The target is the XisI protein from Cyanobacteriota: MDSLDNYYEVIKSILVEYAKLPYAHGKLERKLVIGEDRRNYVLLTVGELKGKRVHSCIVHLEVVGDKIWIHEDGLEDGITDDLLRAGIPQNKIVLGFYLPHIRRYTEFAVN

The starting binder is a nanobody of 112 residues: EVQLVESGGGLVQAGGSLRLSCVASGITLDSPLMAWYRQPPGNERDWVATILSDFTNYADSVKGRFTVSRDNAKNTLYLQMNSLEPEDTATYYCWDKDEDIWGQGTLVTVSS

In silico complex, binder last:
């Protein structure tokens, strides 16, 4: 299994479990959207809360080359630990929500 | 009280097999992500294997020799270790995502 297929199984499995979590209030649900090329993964919150429409991104991961870019991570504990514990090496994760000069001070890849 | 307890470690000859168990108490074992780690003597804790719902993933050094599985009815995570090598000598720990806890570890010693 090449790295893209392995990343797909890992990322999908993690995000499917988050998508199953119930919301306590309102008419909210989570939607997982996976690009056909298996490179973009988006977990959305959609629905209605207190009479207002909700449509927002919780998590956006993108596989670029041999690395997983985290463009958005709104999970309470973050998604990086989930990736590490699923066997994704630290040097294959990029915190895309930071500017490059900030990434140098993290334990993860710069690019 | 929520606990993970590893067992099944011991002394085994190279080429042998062991099955480790990690029994959960105080919770139902239905975490979507659980893992095995090991800490060789004098070294850092290394990732070994993960079960993520129905998907499993393994470190390159153990792929093809180790198998992770779980039995939710018995509240137990397993690590079947075959074709053991002296380099597999370590204390083995299980970890659970939902509670973010580790067990106390079980020692595996593989003699040549």
């Amino acid at each position: 299994m090449d790295s893209l297929d392995n990343y797909y199984e890992v990322i999908k499995s993690i995000l499917v479990e988050y998508a199953k979590l119930p919301y306590a209030h309102g008419k909210l649900e989570r939607k997982l959207v996976i690009g056909e090329d298996r490179r973009n993964y988006v977990l959305l919150t959609v629905g209605e809360l207190k009479g207002k429409r909700v449509h927002s991104c919780i998590v956006h991961l993108e596989v670029v080359g041999d690395k997983i870019w985290i463009h958005e991570d709104g999970l309470e504990d973050g998604i990086t630990d989930d990736l590490l514990r699923a066997g994704i090496p630290q040097n294959k994760i990029v915190l895309g929500f930071y500017l490059p000069h900030i990434r140098r001070y993290t334990e993860f890849a710069v690019n | 009280e929520v606990q993970l307890v590893e067992s099944g470690g011991g002394l085994v000859q190279a080429g042998g097999s062991l099955r480790l168990s990690c029994v959960a108490s105080g919770i139902t074992l239905d975490s979507p992500l659980m893992a095995w780690y090991r800490q060789p003597p004098g070294n850092e804790r290394d990732w070994v294997a993960t079960i993520l719902s129905d998907f499993t993933n393994y470190a390159d050094s153990v792929k093809g020799r180790f198998t992770v599985s779980r039995d939710n009815a018995k509240n137990t995570l397993y690590l079947q270790m075959n074709s053991l090598e002296p380099e597999d000598t370590a204390t083995y720990y299980c970890w659970d995502k939902d509670e973010d806890i580790w067990g106390q570890g079980t020692l595996v010693t593989v003699s040549s």

The site is mostly helical. One stretch of the target supplies Asn6, Glu9, Val10, Ser13, Ile14, Glu17, Tyr18 and Lys20, and another supplies Asp82, Arg85 and Ala86, followed by Gly87 in a loop. Numbering is sequential along each chain and follows no antibody scheme.

Every structure and binding outcome here is a computational estimate, and none has been measured. All mutations are in the binder, and each mutant is compared with the parent sequence, meaning the best design so far.

## Mutant 1

Q: Pro32 in CDR1 rests against target Glu17. Lys97 in CDR3 hydrogen-bonds to target Tyr18 and forms a salt bridge with target Asp82. What do Pro32Tyr and Lys97Asn do?

A: The pair is computed to be strongly unfavorable, and the binder cannot be placed reliably. Asparagine is shorter than lysine and uncharged, so a lost salt bridge is plausible, though the bulky tyrosine may also contribute.

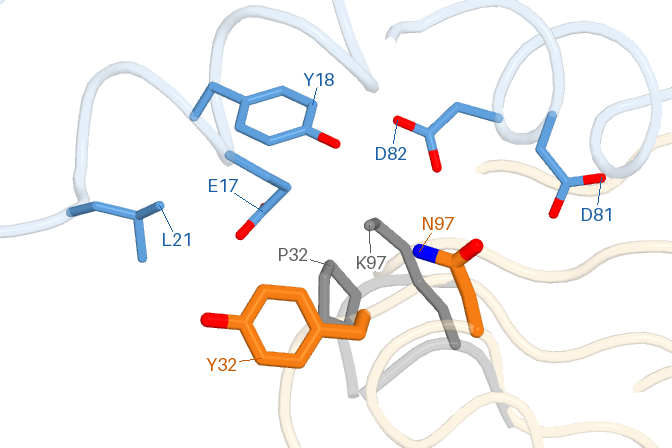
Pro32Tyr and Lys97Asn are overlaid on the parent pose near target Glu17, Tyr18 and Asp82, with old side chains gray, new ones orange and target residues blue. Here and below, any dashes link polar atoms that lie close in one sampled model; the text counts only contacts that most of the models share.

## Mutant 2

Q: Ala35 in CDR1 just grazes target Arg85, while Leu52 in CDR2 lies against target Val10, Ser13 and Ile14. How do Ala35Glu and Leu52His fare?

A: They are predicted to be very harmful, leaving no dependable pose. Polar histidine may suit this largely nonpolar patch poorly, and glutamate may not fit in the space alanine occupies.

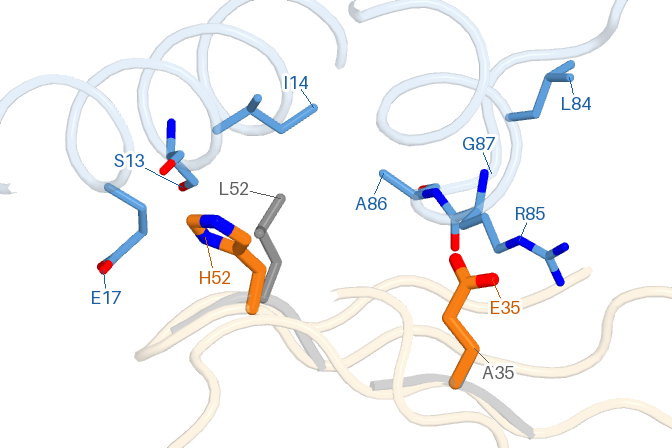
Leu52His and Ala35Glu are overlaid on the parent pose near target Ser13, Ile14 and Arg85.

## Mutant 3

Q: Ser53 in CDR2 hydrogen-bonds to target Glu17, and Lys97 links to target Tyr18 and Asp82. What follows from Ser53Phe with Lys97Leu?

A: This combination is computed to be highly unfavorable, and its placement is uncertain. Neither new side chain can form a hydrogen bond, which may leave the target's acidic groups without partners.

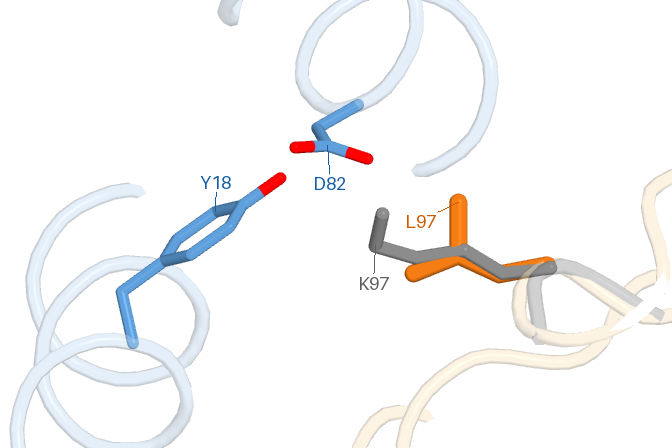
Lys97Leu is overlaid on the parent pose beside target Tyr18 and Asp82.

## Mutant 4

Q: Asn57 in CDR2 hydrogen-bonds to target Asn6 and the backbone of target Ala86. What if Asn57Ser accompanies Lys97Asn, at the position facing target Tyr18 and Asp82?

A: The change is predicted to be very harmful, and no trustworthy complex emerges. Both replacements are polar but shorter than the originals, so they may fall short of the old partners.

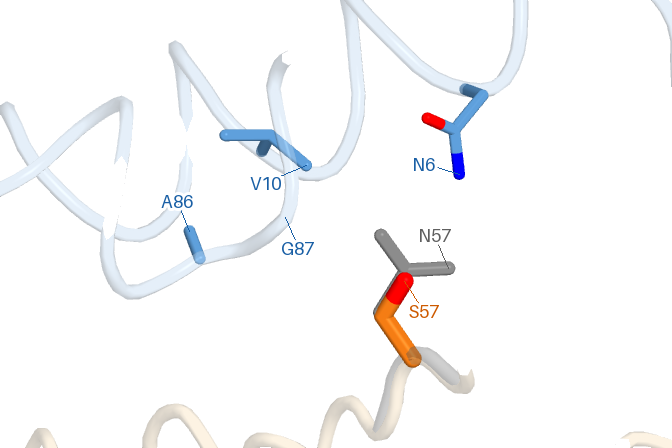
Asn57Ser is overlaid on the parent pose near target Asn6 and Ala86.

## Mutant 5

Q: In CDR2, Thr50 touches target Arg85 and Ala86 and hydrogen-bonds to that arginine's backbone, while Phe55 covers target Glu9 and Val10. What about Thr50Leu and Phe55Lys?

A: Together they are computed to be strongly unfavorable, with no reliable pose. Lysine could in principle pair with target Glu9, but losing the aromatic surface, the threonine hydroxyl or both probably costs more.

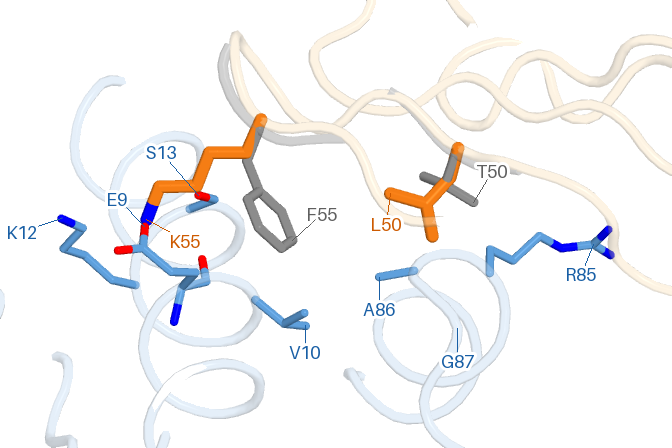
Thr50Leu and Phe55Lys are overlaid on the parent pose near target Glu9, Val10, Arg85 and Ala86.

## Mutant 6

Q: Pro32 meets target Glu17, and Lys97 engages target Tyr18 and Asp82. How does Pro32Tyr behave alongside Lys97Leu?

A: This pairing is predicted to be very harmful, and its contacts cannot be read with confidence. Every mutant lacking Lys97 so far fares badly, suggesting that its polar contacts matter, although each carries a second mutation.

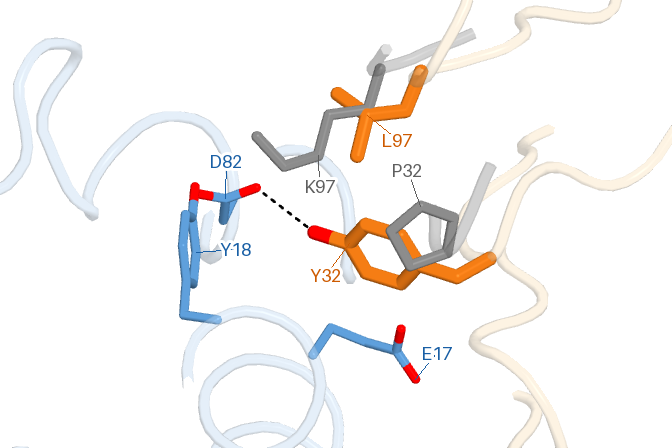
Lys97Leu and Pro32Tyr are shown with target Glu17, Tyr18 and Asp82.

## Mutant 7

Q: Leu33 in CDR1 leans on target Asp82, which Lys97 also engages, along with target Tyr18. What do Leu33Phe and Lys97His do?

A: The pair is computed to be favorable, and this mutant becomes the parent sequence. Phe33 spreads across target Asp82, Arg85 and Ala86, and His97 hydrogen-bonds to target Asp82. The salt bridge and the bond to target Tyr18 disappear, as does the packing of binder Thr50 against target Arg85. The broader ring may outweigh these losses while histidine keeps the aspartate partnered, but neither mutation is tested alone.

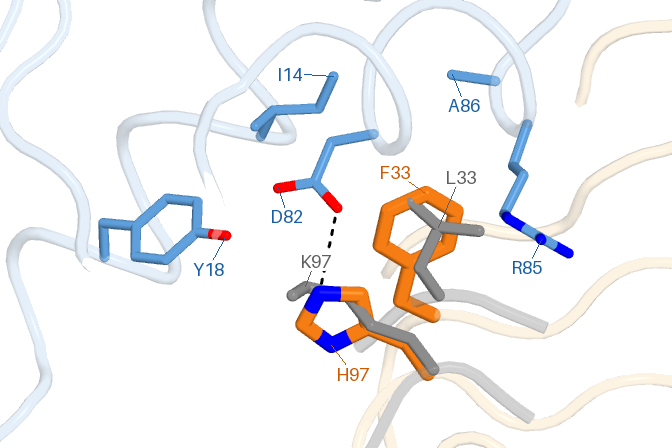
Leu33Phe and Lys97His are shown with target Tyr18, Asp82, Arg85 and Ala86.

## Mutant 8

Q: Phe55 sits on target Glu9 and Val10, and Asn57 bonds to target Asn6 and Ala86. What comes of Phe55Met with Asn57Leu?

A: They are predicted to be very harmful, with no convincing pose. Methionine is nonpolar but lacks a flat, rigid ring, and leucine resembles asparagine in size but lacks its amide. Either difference could be responsible.

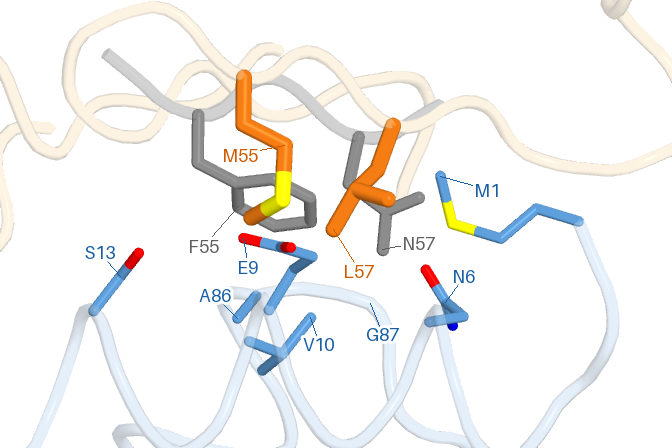
Phe55Met and Asn57Leu are shown with target Asn6, Glu9, Val10 and Ala86.

## Mutant 9

Q: Pro32 touches target Glu17, and Phe33 spans target Asp82, Arg85 and Ala86. What happens with Pro32Tyr and the reversion Phe33Leu?

A: The result is computed to be unfavorable, though less severely than in mutant 8. Tyr32 contacts target Ile14 and Glu17 and hydrogen-bonds to target Asp82, and binder Leu52 regains contact with target Val10. Leu33, however, reaches only target Arg85. The added contacts may fail to repay the lost phenylalanine, or proline's rigidity may help shape the loop.

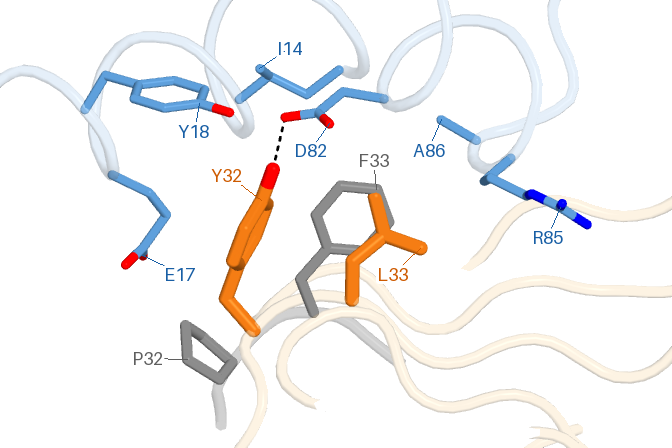
Phe33Leu and Pro32Tyr are shown with target Ile14, Glu17, Asp82 and Arg85.

## Mutant 10

Q: Trp95 in CDR3 lies against target Arg85, and Asn57 bridges target Asn6 and Ala86. How do Asn57Leu and Trp95Ala fare?

A: This mutant is computed to be highly unfavorable and has no dependable placement. An indole ring offers arginine a broad surface that alanine cannot, a likely cost, though one inseparable here from the loss of Asn57.

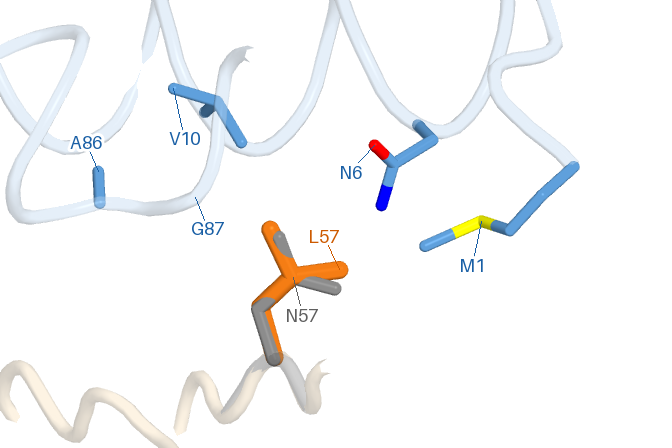
Asn57Leu is overlaid on the parent pose near target Asn6, Ala86 and Gly87.

## Mutant 11

Q: Leu52 now contacts target Ser13 and Ile14, while Phe55 covers target Glu9 and Val10. What do Leu52Val and Phe55Asn do?

A: The two are predicted to be very harmful, and the pose is unresolved. Both side chains shrink and one turns polar, probably removing nonpolar cover from this target helix.

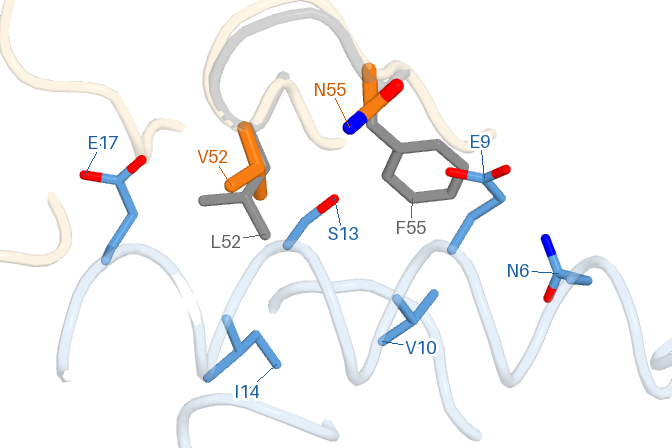
Phe55Asn and Leu52Val are overlaid on the parent pose near target Glu9, Val10, Ser13 and Ile14.

## Mutant 12

Q: Phe33 lies over target Asp82, Arg85 and Ala86. Thr50 bonds to the backbone of target Arg85 and touches target Ala86. What about Phe33Ile with Thr50Gln?

A: The combination is computed to be strongly unfavorable, without a credible pose. Isoleucine may lack the ring's reach, and glutamine, although polar, may be too long to reproduce threonine's hydrogen bond.

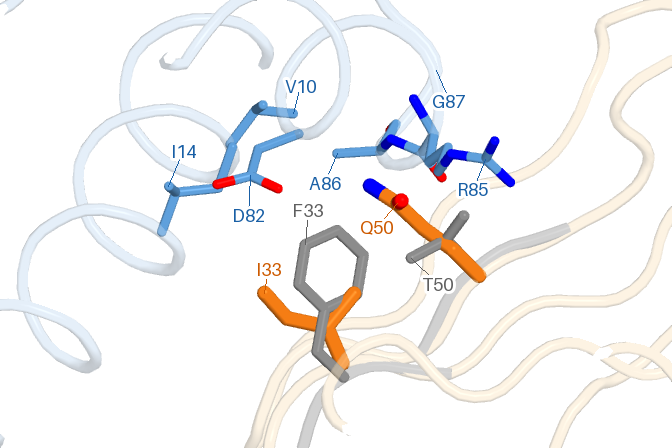
Phe33Ile and Thr50Gln are overlaid on the parent pose near target Asp82, Arg85 and Ala86.

## Mutant 13

Q: Leu52 rests on target Ser13 and Ile14, and Asn57 bonds to target Asn6 and Ala86. What follows from Leu52Ile and Asn57Leu?

A: They are predicted to be very harmful, and no reliable contacts can be assigned. Every mutant carrying Asn57Leu fares this way, whatever its companion, so suspicion falls on the missing amide.

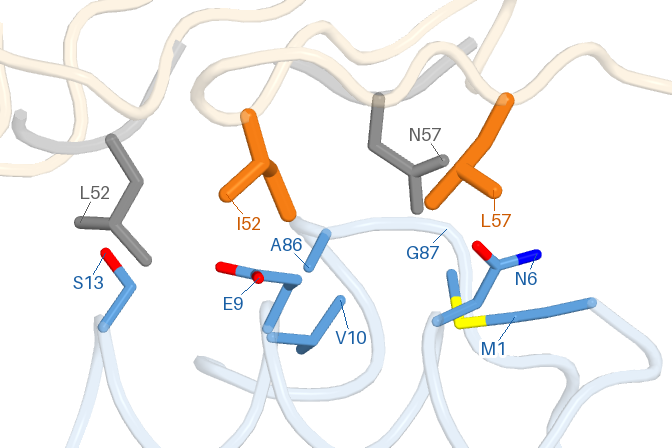
Asn57Leu and Leu52Ile are shown with target Asn6, Val10, Ser13 and Ala86.

## Mutant 14

Q: With Leu52 still on target Ser13 and Ile14, and Asn57 on target Asn6 and Ala86, how do Leu52Tyr and Asn57Thr behave?

A: The change is computed to be highly unfavorable, and the binder's position is uncertain. Tyrosine may crowd the target helix, while threonine, like serine earlier, may be too short to stand in for asparagine.

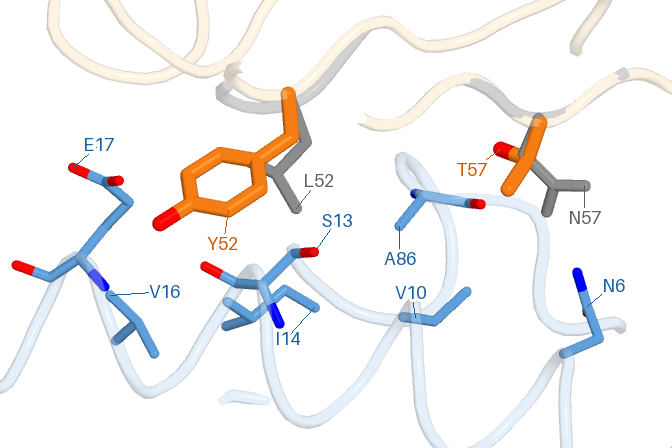
Leu52Tyr and Asn57Thr are overlaid on the parent pose near target Asn6, Ser13, Ile14 and Ala86.

## Mutant 15

Q: Thr28 in CDR1 makes no consistent contact with the target, while Leu52 touches target Ser13 and Ile14. What do Thr28Leu and Leu52Ile do?

A: They are predicted to be helpful, and both enter the parent sequence. Leu28 also lacks a lasting target contact, Ile52 touches only target Ser13, and binder Asn57 loses its bond to target Asn6. These contacts do not explain the gain, and neither mutation can be credited alone. Isoleucine is at least tolerated here, which further implicates Asn57Leu in mutant 13.

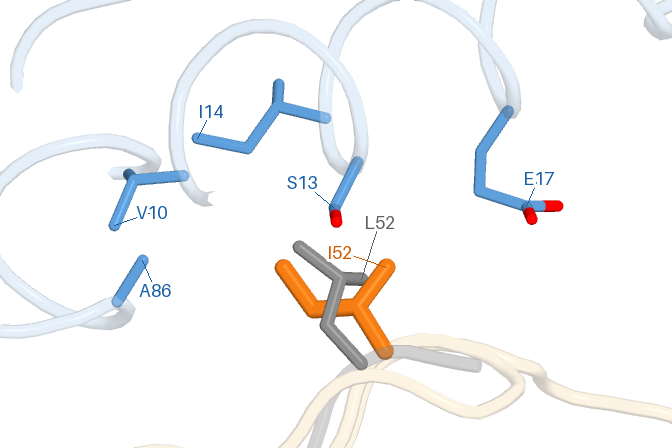
Leu52Ile is shown with target Val10, Ser13 and Ile14.

## Mutant 16

Q: Ser53 hydrogen-bonds to target Glu17, and His97 to target Asp82. What comes of Ser53Gly with the reversion His97Lys?

A: The pair is predicted to be harmless but no real improvement, so the parent sequence stays. Gly53 only brushes target Glu17, while Lys97 recovers its bond to target Tyr18 and lies against target Asp82, restoring the salt bridge. The effects may cancel, or both may be small.

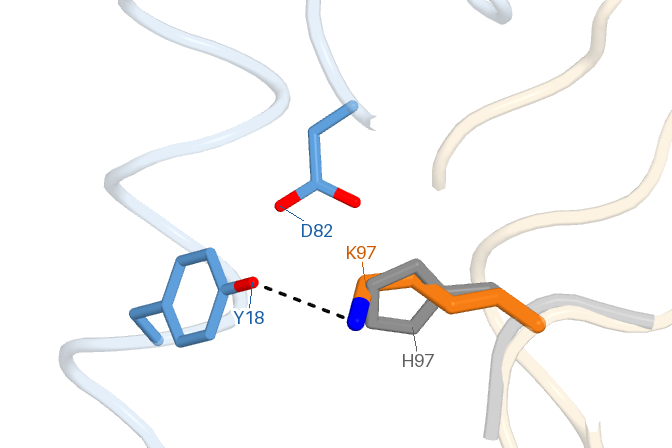
His97Lys is shown with target Tyr18 and Asp82.

## The final design

Mutant 15 is the best overall. It carries Thr28Leu, Leu33Phe, Leu52Ile and Lys97His, which together are computed to be strongly favorable relative to the start, with a confidently predicted interface.

Its sequence is: EVQLVESGGGLVQAGGSLRLSCVASGILLDSPFMAWYRQPPGNERDWVATIISDFTNYADSVKGRFTVSRDNAKNTLYLQMNSLEPEDTATYYCWDHDEDIWGQGTLVTVSS

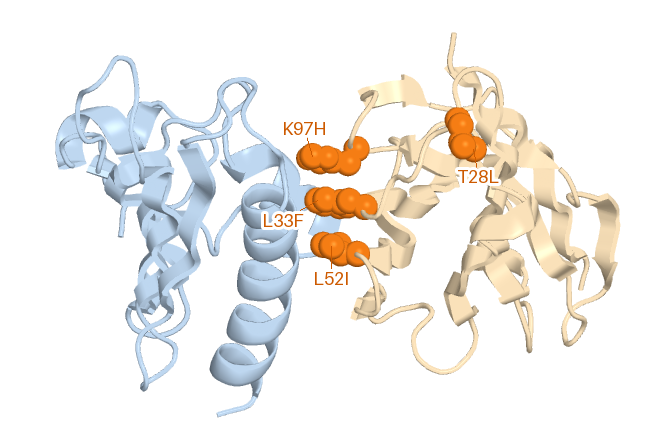
The final complex shows the target in pale blue and the binder in pale orange, with side chains that differ from the start as orange spheres.

## What this target wants

Around target Asp82, Arg85 and Ala86, the predictions favor aromatic cover combined with well-placed hydrogen bonds. Binder Phe33, Trp95 and framework Trp102 all lie against target Arg85. Framework Trp47 and binder Thr50 bond to that arginine's backbone, and binder Asn57 to the backbone of target Ala86. The framework tryptophans are never mutated, so their role rests on the structure alone. At binder position 97, the predictions favor a donor that reaches target Asp82, whether histidine or lysine.

Along the other target helix, they favor phenylalanine at binder position 55, over target Glu9, Val10 and Ser13, and isoleucine or leucine at position 52. Binder Pro32 and Ser53 meet target Glu17, though the serine appears dispensable when Lys97 is present.

Because every mutant pairs two mutations, the cautions are inferences. The most consistent are against leucine or a short hydroxyl side chain at binder position 57, asparagine or leucine at 97, and tyrosine at 32. The predictions also disfavor designs that remove the ring at 33, 55 or 95, lengthen Thr50, or put a polar ring at 52.